Design review of a minibinder against ribosomal protein uS8

The binder covers a surface of small ribosomal subunit protein uS8 from Syntrophobacter fumaroxidans where a helix lies beside a group of strands. The patch offers hydrophobic side chains and accessible backbone, bordered largely by lysines and arginines.

Target sequence: MAVSDPIADFLNRIKNGQKARFDKVDIPASRMKASLSRILKEEGYIKNFKLIKDDKQGIIRVQIKYGEHREGAITGIKRVSRPGCRVYVGHDEIPRVMNGMGIGIVSTSKGIMTDRQARKEGIGGELLCSIW

Starting design, 80 residues: EEEKTLKELFEENPGNLEVVGEIEGRKILEMMEEDGELTEENVKFNLDYFLELMSDDPEEQKELYKGFLKAYERIKKERQ

Modelled complex:
Amino acid sequence: MAVSDPIADFLNRIKNGQKARFDKVDIPASRMKASLSRILKEEGYIKNFKLIKDDKQGIIRVQIKYGEHREGAITGIKRVSRPGCRVYVGHDEIPRVMNGMGIGIVSTSKGIMTDRQARKEGIGGELLCSIW
Amino acid sequence: EEEKTLKELFEENPGNLEVVGEIEGRKILEMMEEDGELTEENVKFNLDYFLELMSDDPEEQKELYKGFLKAYERIKKERQ
Repeated sequence: MAVSDPIADFLNRIKNGQKARFDKVDIPASRMKASLSRILKEEGYIKNFKLIKDDKQGIIRVQIKYGEHREGAITGIKRVSRPGCRVYVGHDEIPRVMNGMGIGIVSTSKGIMTDRQARKEGIGGELLCSIW
Repeated sequence: EEEKTLKELFEENPGNLEVVGEIEGRKILEMMEEDGELTEENVKFNLDYFLELMSDDPEEQKELYKGFLKAYERIKKERQ
């Protein structure tokens, strides 16, 4: 049985792993999830990620990032656009997350990027999620 | 010592994606080594994803590839 919202599943596995104080979480790989992992790493929400080959699509292993007091680097995650209730924004409608302290991830015609990058390039798209 | 983001490395070396590939490649390879998963098969699998994630341009991918492989060869020498 297929997962109805793979992005939500990906985000939940990372959030739950952080909550449980795991060092790493394994998630079934896809190009979309790898792209999300790249953005999370670049923005400082995870320490790193790698791919592990298996007999199927592969696994993304995400290293969870913890601060000095062992608090997770992610304070919150919100799935914004979801199957059955898509959310699209123009470049001038992209909300700032936590006054710029967090990020929005936008799926655009030029690829998946942060809210800041989408505004800078003057393009809008589907607001996938917010992370802070 | 603060680790530079990929964006910062690119801005400092905008025409040298080989350097970017080497730096970021080494981080991934060391993670694989820590987990006991640094095999030729896994290196190739990660490299394929790494190239696609970093660029859509085949010429940029070629330079990233060179850097990644340089990092791998360096790690192998260090572990002899």

Every structure and effect described here comes from structure prediction, and no binding has been measured.

At the start, the binder's second helix lies against target N48, F49 and K50, while its third covers target L51 to K53 and reaches the helix around target A34. Each mutant is made from, and compared with, the best design so far, called the working design.

The first mutant combines E37L and N42I. Binder E37, in a loop, only grazes target K50, I52 and R61, while N42, in the third helix, hydrogen-bonds to the backbone of target K53. Predicted affinity decreases sharply, and no reliable bound arrangement emerges. Isoleucine cannot make that side-chain hydrogen bond, and leucine removes an acid near basic residues, so either edit could be responsible.

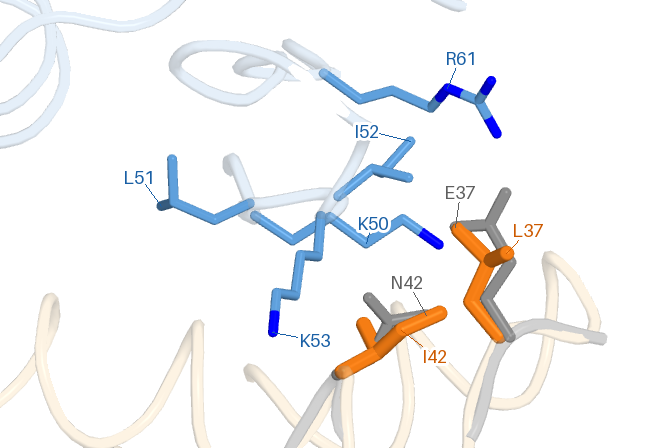
E37L and N42I, overlaid on the earlier pose, with old side chains in gray, new ones in orange and target K50, L51, I52, K53 and R61 in blue. Only one of the repeated predictions is pictured each time, with dashes for its possible hydrogen bonds; only those that persist from model to model count as bonds in the text.

F10K and M31F come next. Binder F10, in the first helix, has no stable contact with the target, whereas M31, in the second, rests on target N48, F49, K50, R61 and Q63. The mutant is a better predicted binder and becomes the working design. F31 keeps most of those neighbors, trades target R61 for K24 and makes a backbone hydrogen bond with target K50, while K10 finds no steady partner. A rigid ring plausibly suits this strand surface, though the two edits cannot be separated.

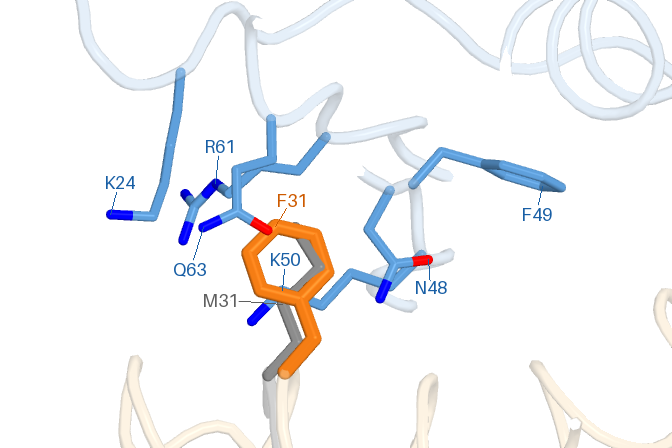
M31F among target K24, N48, F49, K50, R61 and Q63.

F45Y adds a hydroxyl to a third-helix ring that lies on target L51, I52, K53 and G58. The edit is predicted to be neutral and is not kept. Tyrosine retains all but the glycine contact, suggesting that the ring does much the same job.

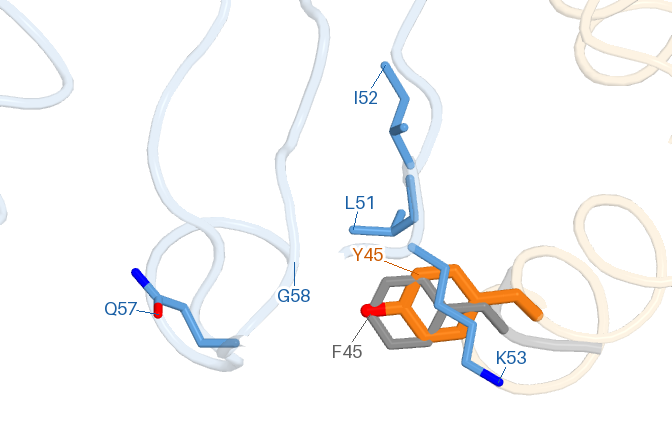
F45Y beside target L51, I52, K53, Q57 and G58.

Another mutant pairs M32L with E52V. Binder M32, in the second helix, touches target K50, and E52, in the third, forms a salt bridge with target R31. Predicted affinity is essentially unchanged, and neither edit is retained. Each new side chain still leans on its predecessor's partner, so the lost salt bridge appears dispensable here.

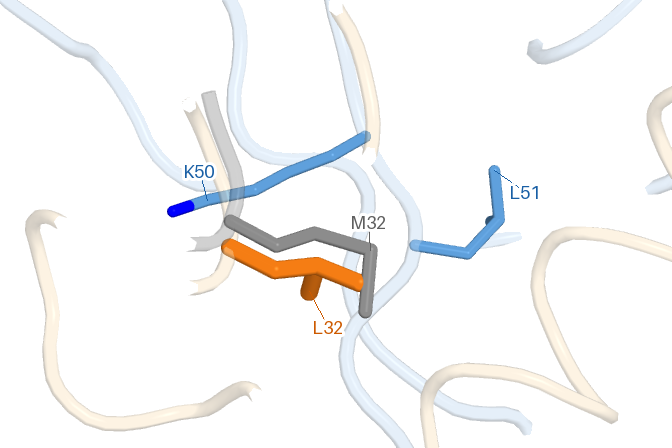
M32L near target K50 and L51.

F45Q replaces the binder ring over target L51, I52, K53 and G58 with a flexible amide. The edit is predicted to be strongly deleterious, and the binder can no longer be placed with confidence. Since tyrosine is tolerated, the likely problem is the loss of a broad aromatic face against the strand.

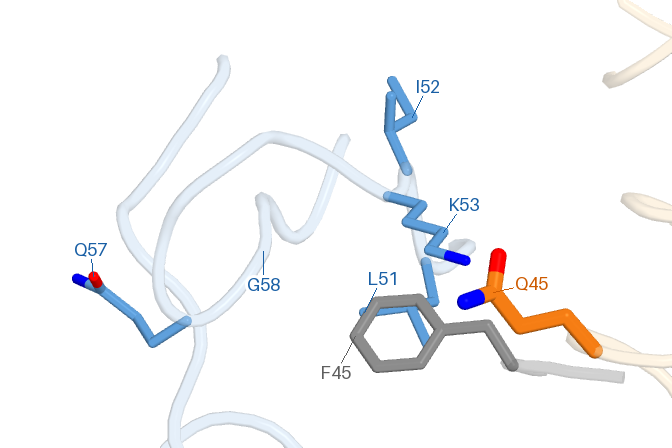
F45Q with target L51, I52, K53, Q57 and G58.

K7H and I28Y alter a first-helix lysine without a steady partner and a second-helix isoleucine that skims target N48, F49 and K50. The modelled interface deteriorates. Y28 now rests on target F49 and H7 stays unengaged, but binder K27 loses its backbone hydrogen bond with target N48. The larger ring may disturb the seating of the helix, although the histidine could also contribute.

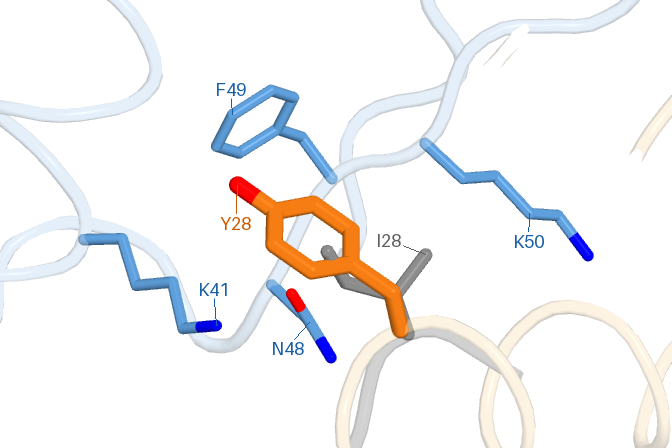
I28Y near target K41, N48, F49 and K50.

L6M and Y49W are tried together. Binder L6, in the first helix, just reaches target E42, and Y49, in the third, lies against target R31, A34 and L51. Predicted affinity increases, and both edits enter the working design. W49 keeps these contacts and adds target S30, while M6 remains marginal. Elsewhere, binder K7 reaches target Q117 and binder E11 pairs with target K120, though binder N42 loses its hydrogen bond. The gain could reflect the broader ring, a shifted first helix or both.

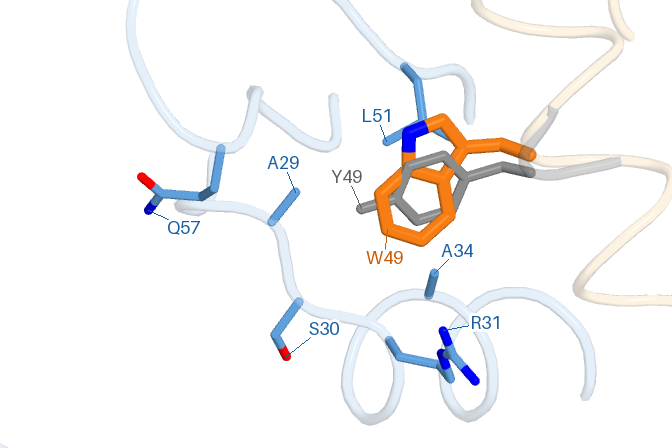
Y49W with target S30, R31, A34 and L51.

F45Y is now made in this background, where binder F45 touches target L51, I52 and K53. The edit is predicted to be beneficial and is carried forward. Tyrosine has the same neighbors, and some contacts disappear elsewhere, so the contacts do not explain the gain. The effect of the hydroxyl apparently depends on the rest of the design.

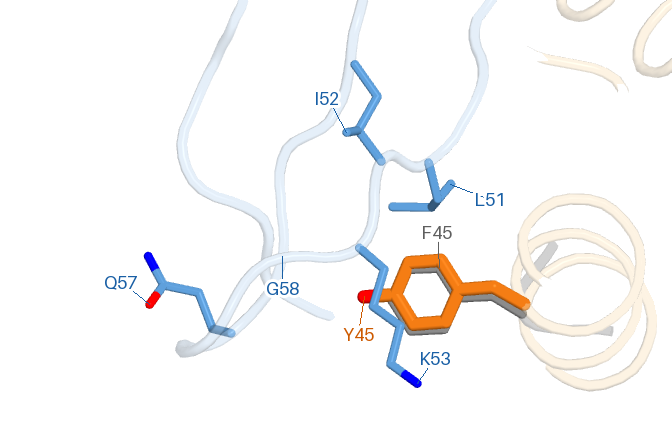
F45Y against target L51, I52, K53, Q57 and G58.

K7R changes a binder lysine that now forms a salt bridge with target E121. The edit is predicted to be neutral, and lysine stays. Arginine preserves the bridge and also touches target Q117, so the two basic side chains seem interchangeable.

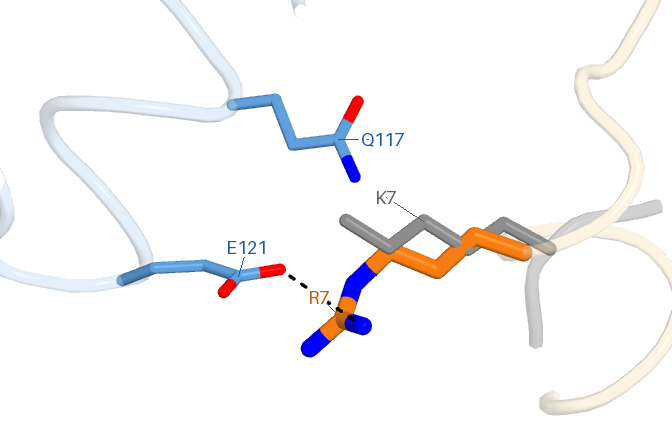
K7R beside target Q117 and E121.

E24W puts a large aromatic group in place of the second-helix acid paired with target K41. The mutant is a poorer predicted binder. Tryptophan spreads over target R38, K41, E42 and F49 but gives up the salt bridge. On this heavily charged patch, a complementary charge is probably worth more than added bulk.

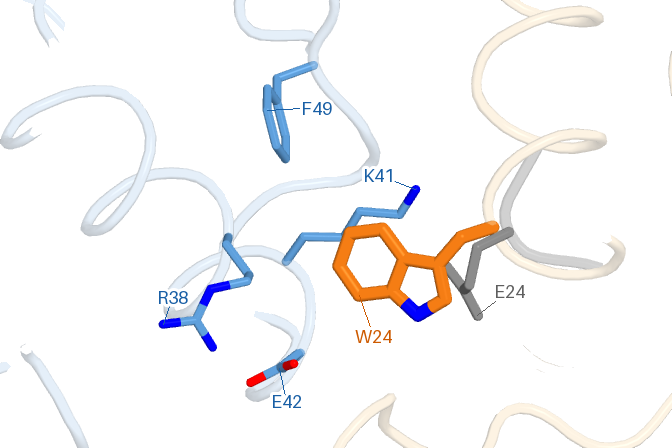
E24W among target R38, K41, E42 and F49.

F31Y adds a hydroxyl to the binder ring seated among target K24, N48, F49, K50, R61 and Q63. Predicted affinity decreases greatly. The ring loses contact with target K24, binder D35 loses its salt bridge to that lysine, and binder E34 no longer hydrogen-bonds to target Q63. The site may be too snug to accept a hydroxyl without upsetting the surrounding polar contacts.

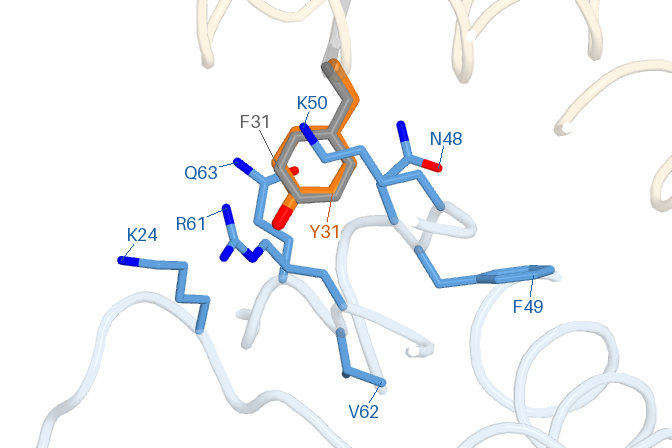
F31Y with target K24, N48, F49, K50, R61 and Q63.

E3D shortens an acid near the binder's N terminus that has no lasting contact with the target. Predicted affinity holds level, and the edit is dropped. Aspartate is equally unengaged, consistent with a position that contributes little to the interface.

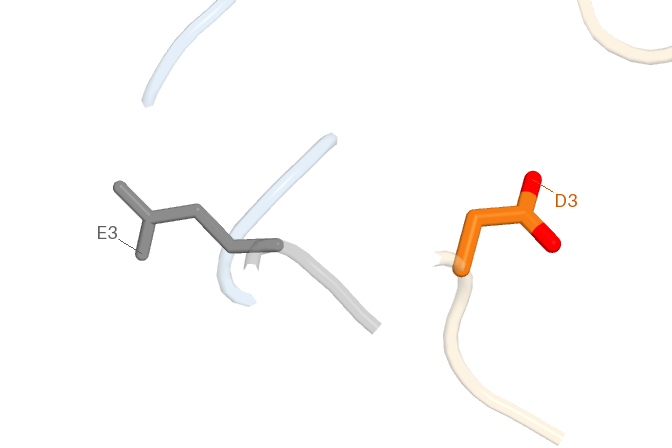
E3D, with the old binder overlaid on the new pose and no target residue close enough to draw.

E34Y replaces the second-helix glutamate that hydrogen-bonds to target Q63. The modelled interface deteriorates severely. Tyrosine bonds to target D23 instead, while binder F31, W49 and L53 lose touch with target K24, S30 and S35, respectively. Such scattered losses suggest that accommodating the ring shifts the binder as a whole.

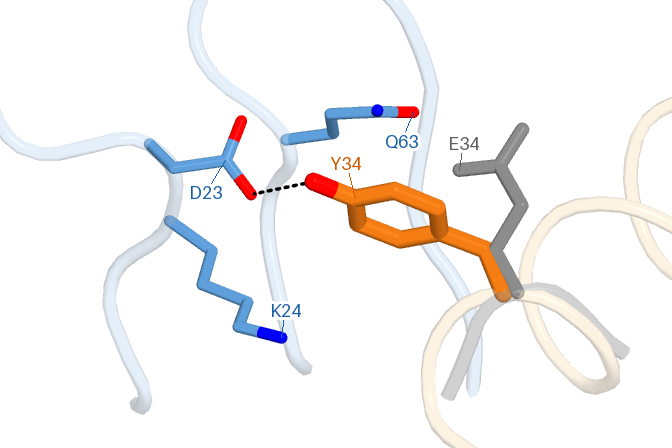
E34Y near target D23, K24 and Q63.

N46V changes a third-helix asparagine that sits against target L51 and hydrogen-bonds to its backbone. The mutant is a far poorer predicted binder, with no dependable pose. Valine has no polar side-chain group to offer that backbone, and the lost bond probably helps fix the helix in position along the strand.

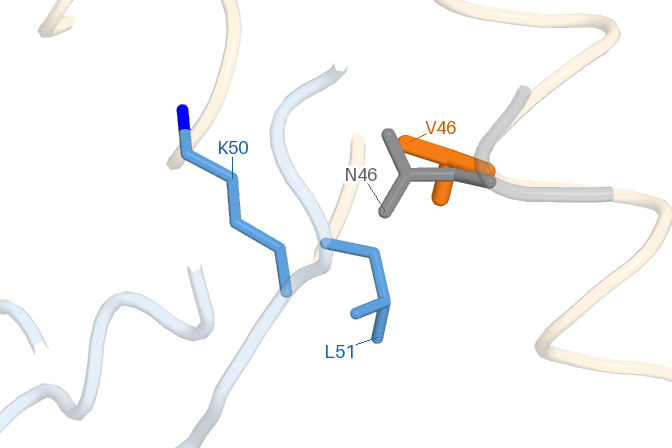
N46V beside target K50 and L51.

E52V is next paired with K62A. Binder E52 lies against target R31 and pairs with its charge, while K62, in the fourth helix, has no regular target contact. The combination is predicted to be neutral and is set aside. V52 only brushes the arginine and A62 remains uninvolved, again suggesting that this salt bridge adds little.

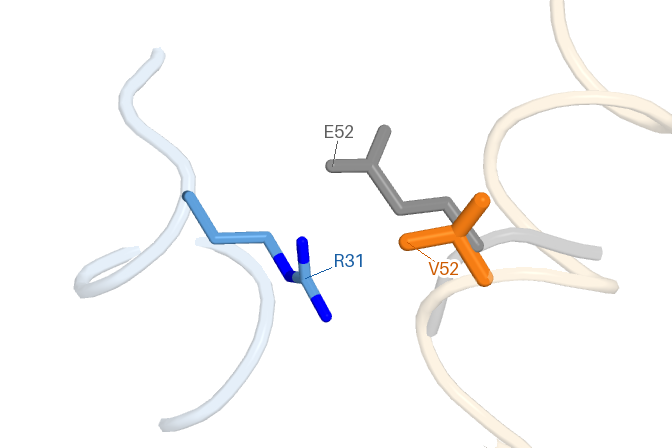
E52V and target R31.

L17H changes a second-helix leucine that makes no persistent contact with the target. The modelled interface improves, and the edit joins the working design. Histidine makes no steady contact either, but binder M6 now rests on target K41, and binder K7 settles against target E42 with a hydrogen bond between their backbones. The benefit is presumably indirect, perhaps through repositioning of the first helix.

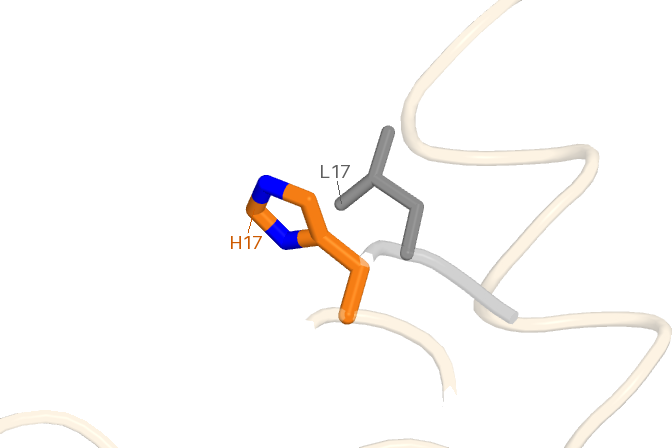
L17H, with no target residue near enough to be shown.

N13Y and E52V alter a binder loop residue with no stable target contact and the glutamate paired with target R31. Predicted affinity decreases. Y13 finds no partner, V52 still touches the arginine, and binder K10 stops packing against target E42. Because E52V is tolerated in two other pairings, N13Y is the likelier cause, though it is not tested alone.

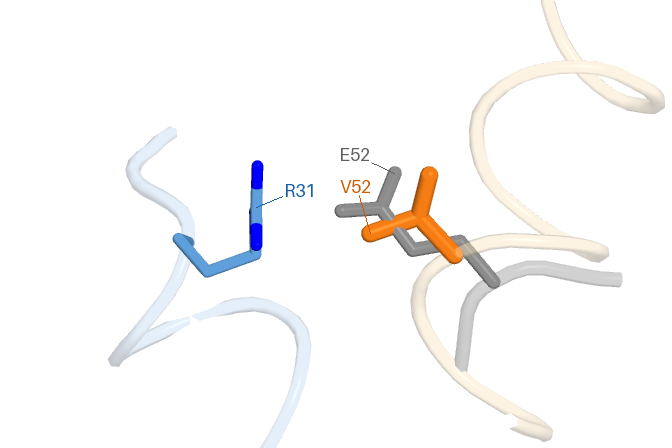
E52V next to target R31.

K7R is combined with W49L. Binder K7 now engages target E42, forms a salt bridge with target E43 and lies near the like charge of target R116, while W49 covers target R31, A34 and L51. Predicted affinity stays about the same, and the working design is unchanged. Arginine reproduces the lysine's contacts, leucine keeps only target L51, and binder M6 gains target R38. Unless the edits offset each other, a large ring at binder position 49 seems unnecessary.

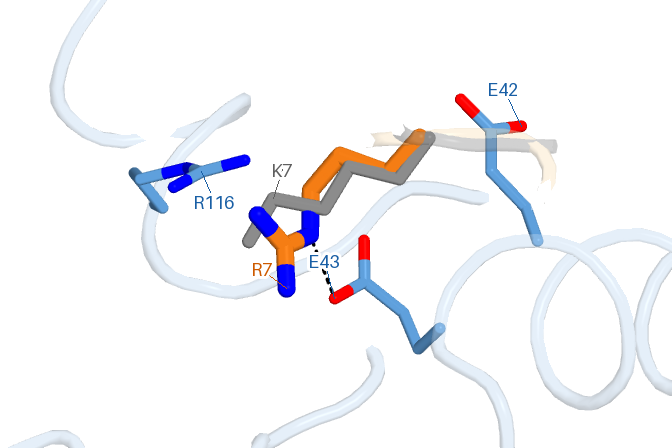
K7R with target E42, E43 and R116.

The best design overall carries L6M, F10K, L17H, M31F, F45Y and Y49W. It is a far better predicted binder than the starting design, and its interface is modelled with confidence.

Final design: EEEKTMKELKEENPGNHEVVGEIEGRKILEFMEEDGELTEENVKYNLDWFLELMSDDPEEQKELYKGFLKAYERIKKERQ

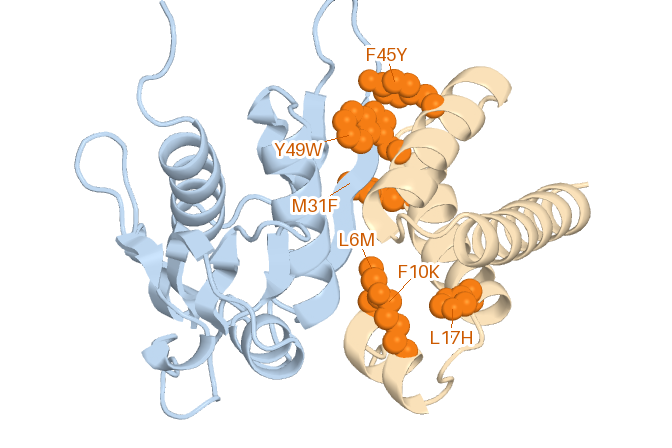
The final complex, with the target in pale blue, the binder in pale orange and side chains that differ from the start as orange spheres.

The predictions favor a binder anchored along the target strand from N48 to I52, chiefly through binder positions 31, 45 and 46. Position 31 does best with phenylalanine, without an added hydroxyl. Position 45 calls for an aromatic ring, with tyrosine matching or exceeding phenylalanine depending on the background. Position 46 favors asparagine, which can hydrogen-bond to the backbone of target L51. Beside these, hydrophobic residues at binder positions 49 and 53 cover target A34, F49 and L51, with some apparent latitude in size at 49.

Around this core, the predictions favor keeping binder E24 opposite target K41 and retaining glutamate at binder position 34. Binder D35, E37 and E41 also meet basic target residues, though none is tested alone, whereas the charge of binder E52 appears optional. The first helix lies against target K41 to E43, with lysine or arginine at binder position 7 and apparent indirect help from binder H17. The changes to avoid are removing the ring at 45 or the amide at 46, placing tyrosine at 31, and exchanging the acids at 24 or 34 for bulky aromatics, even where these touch more of the target.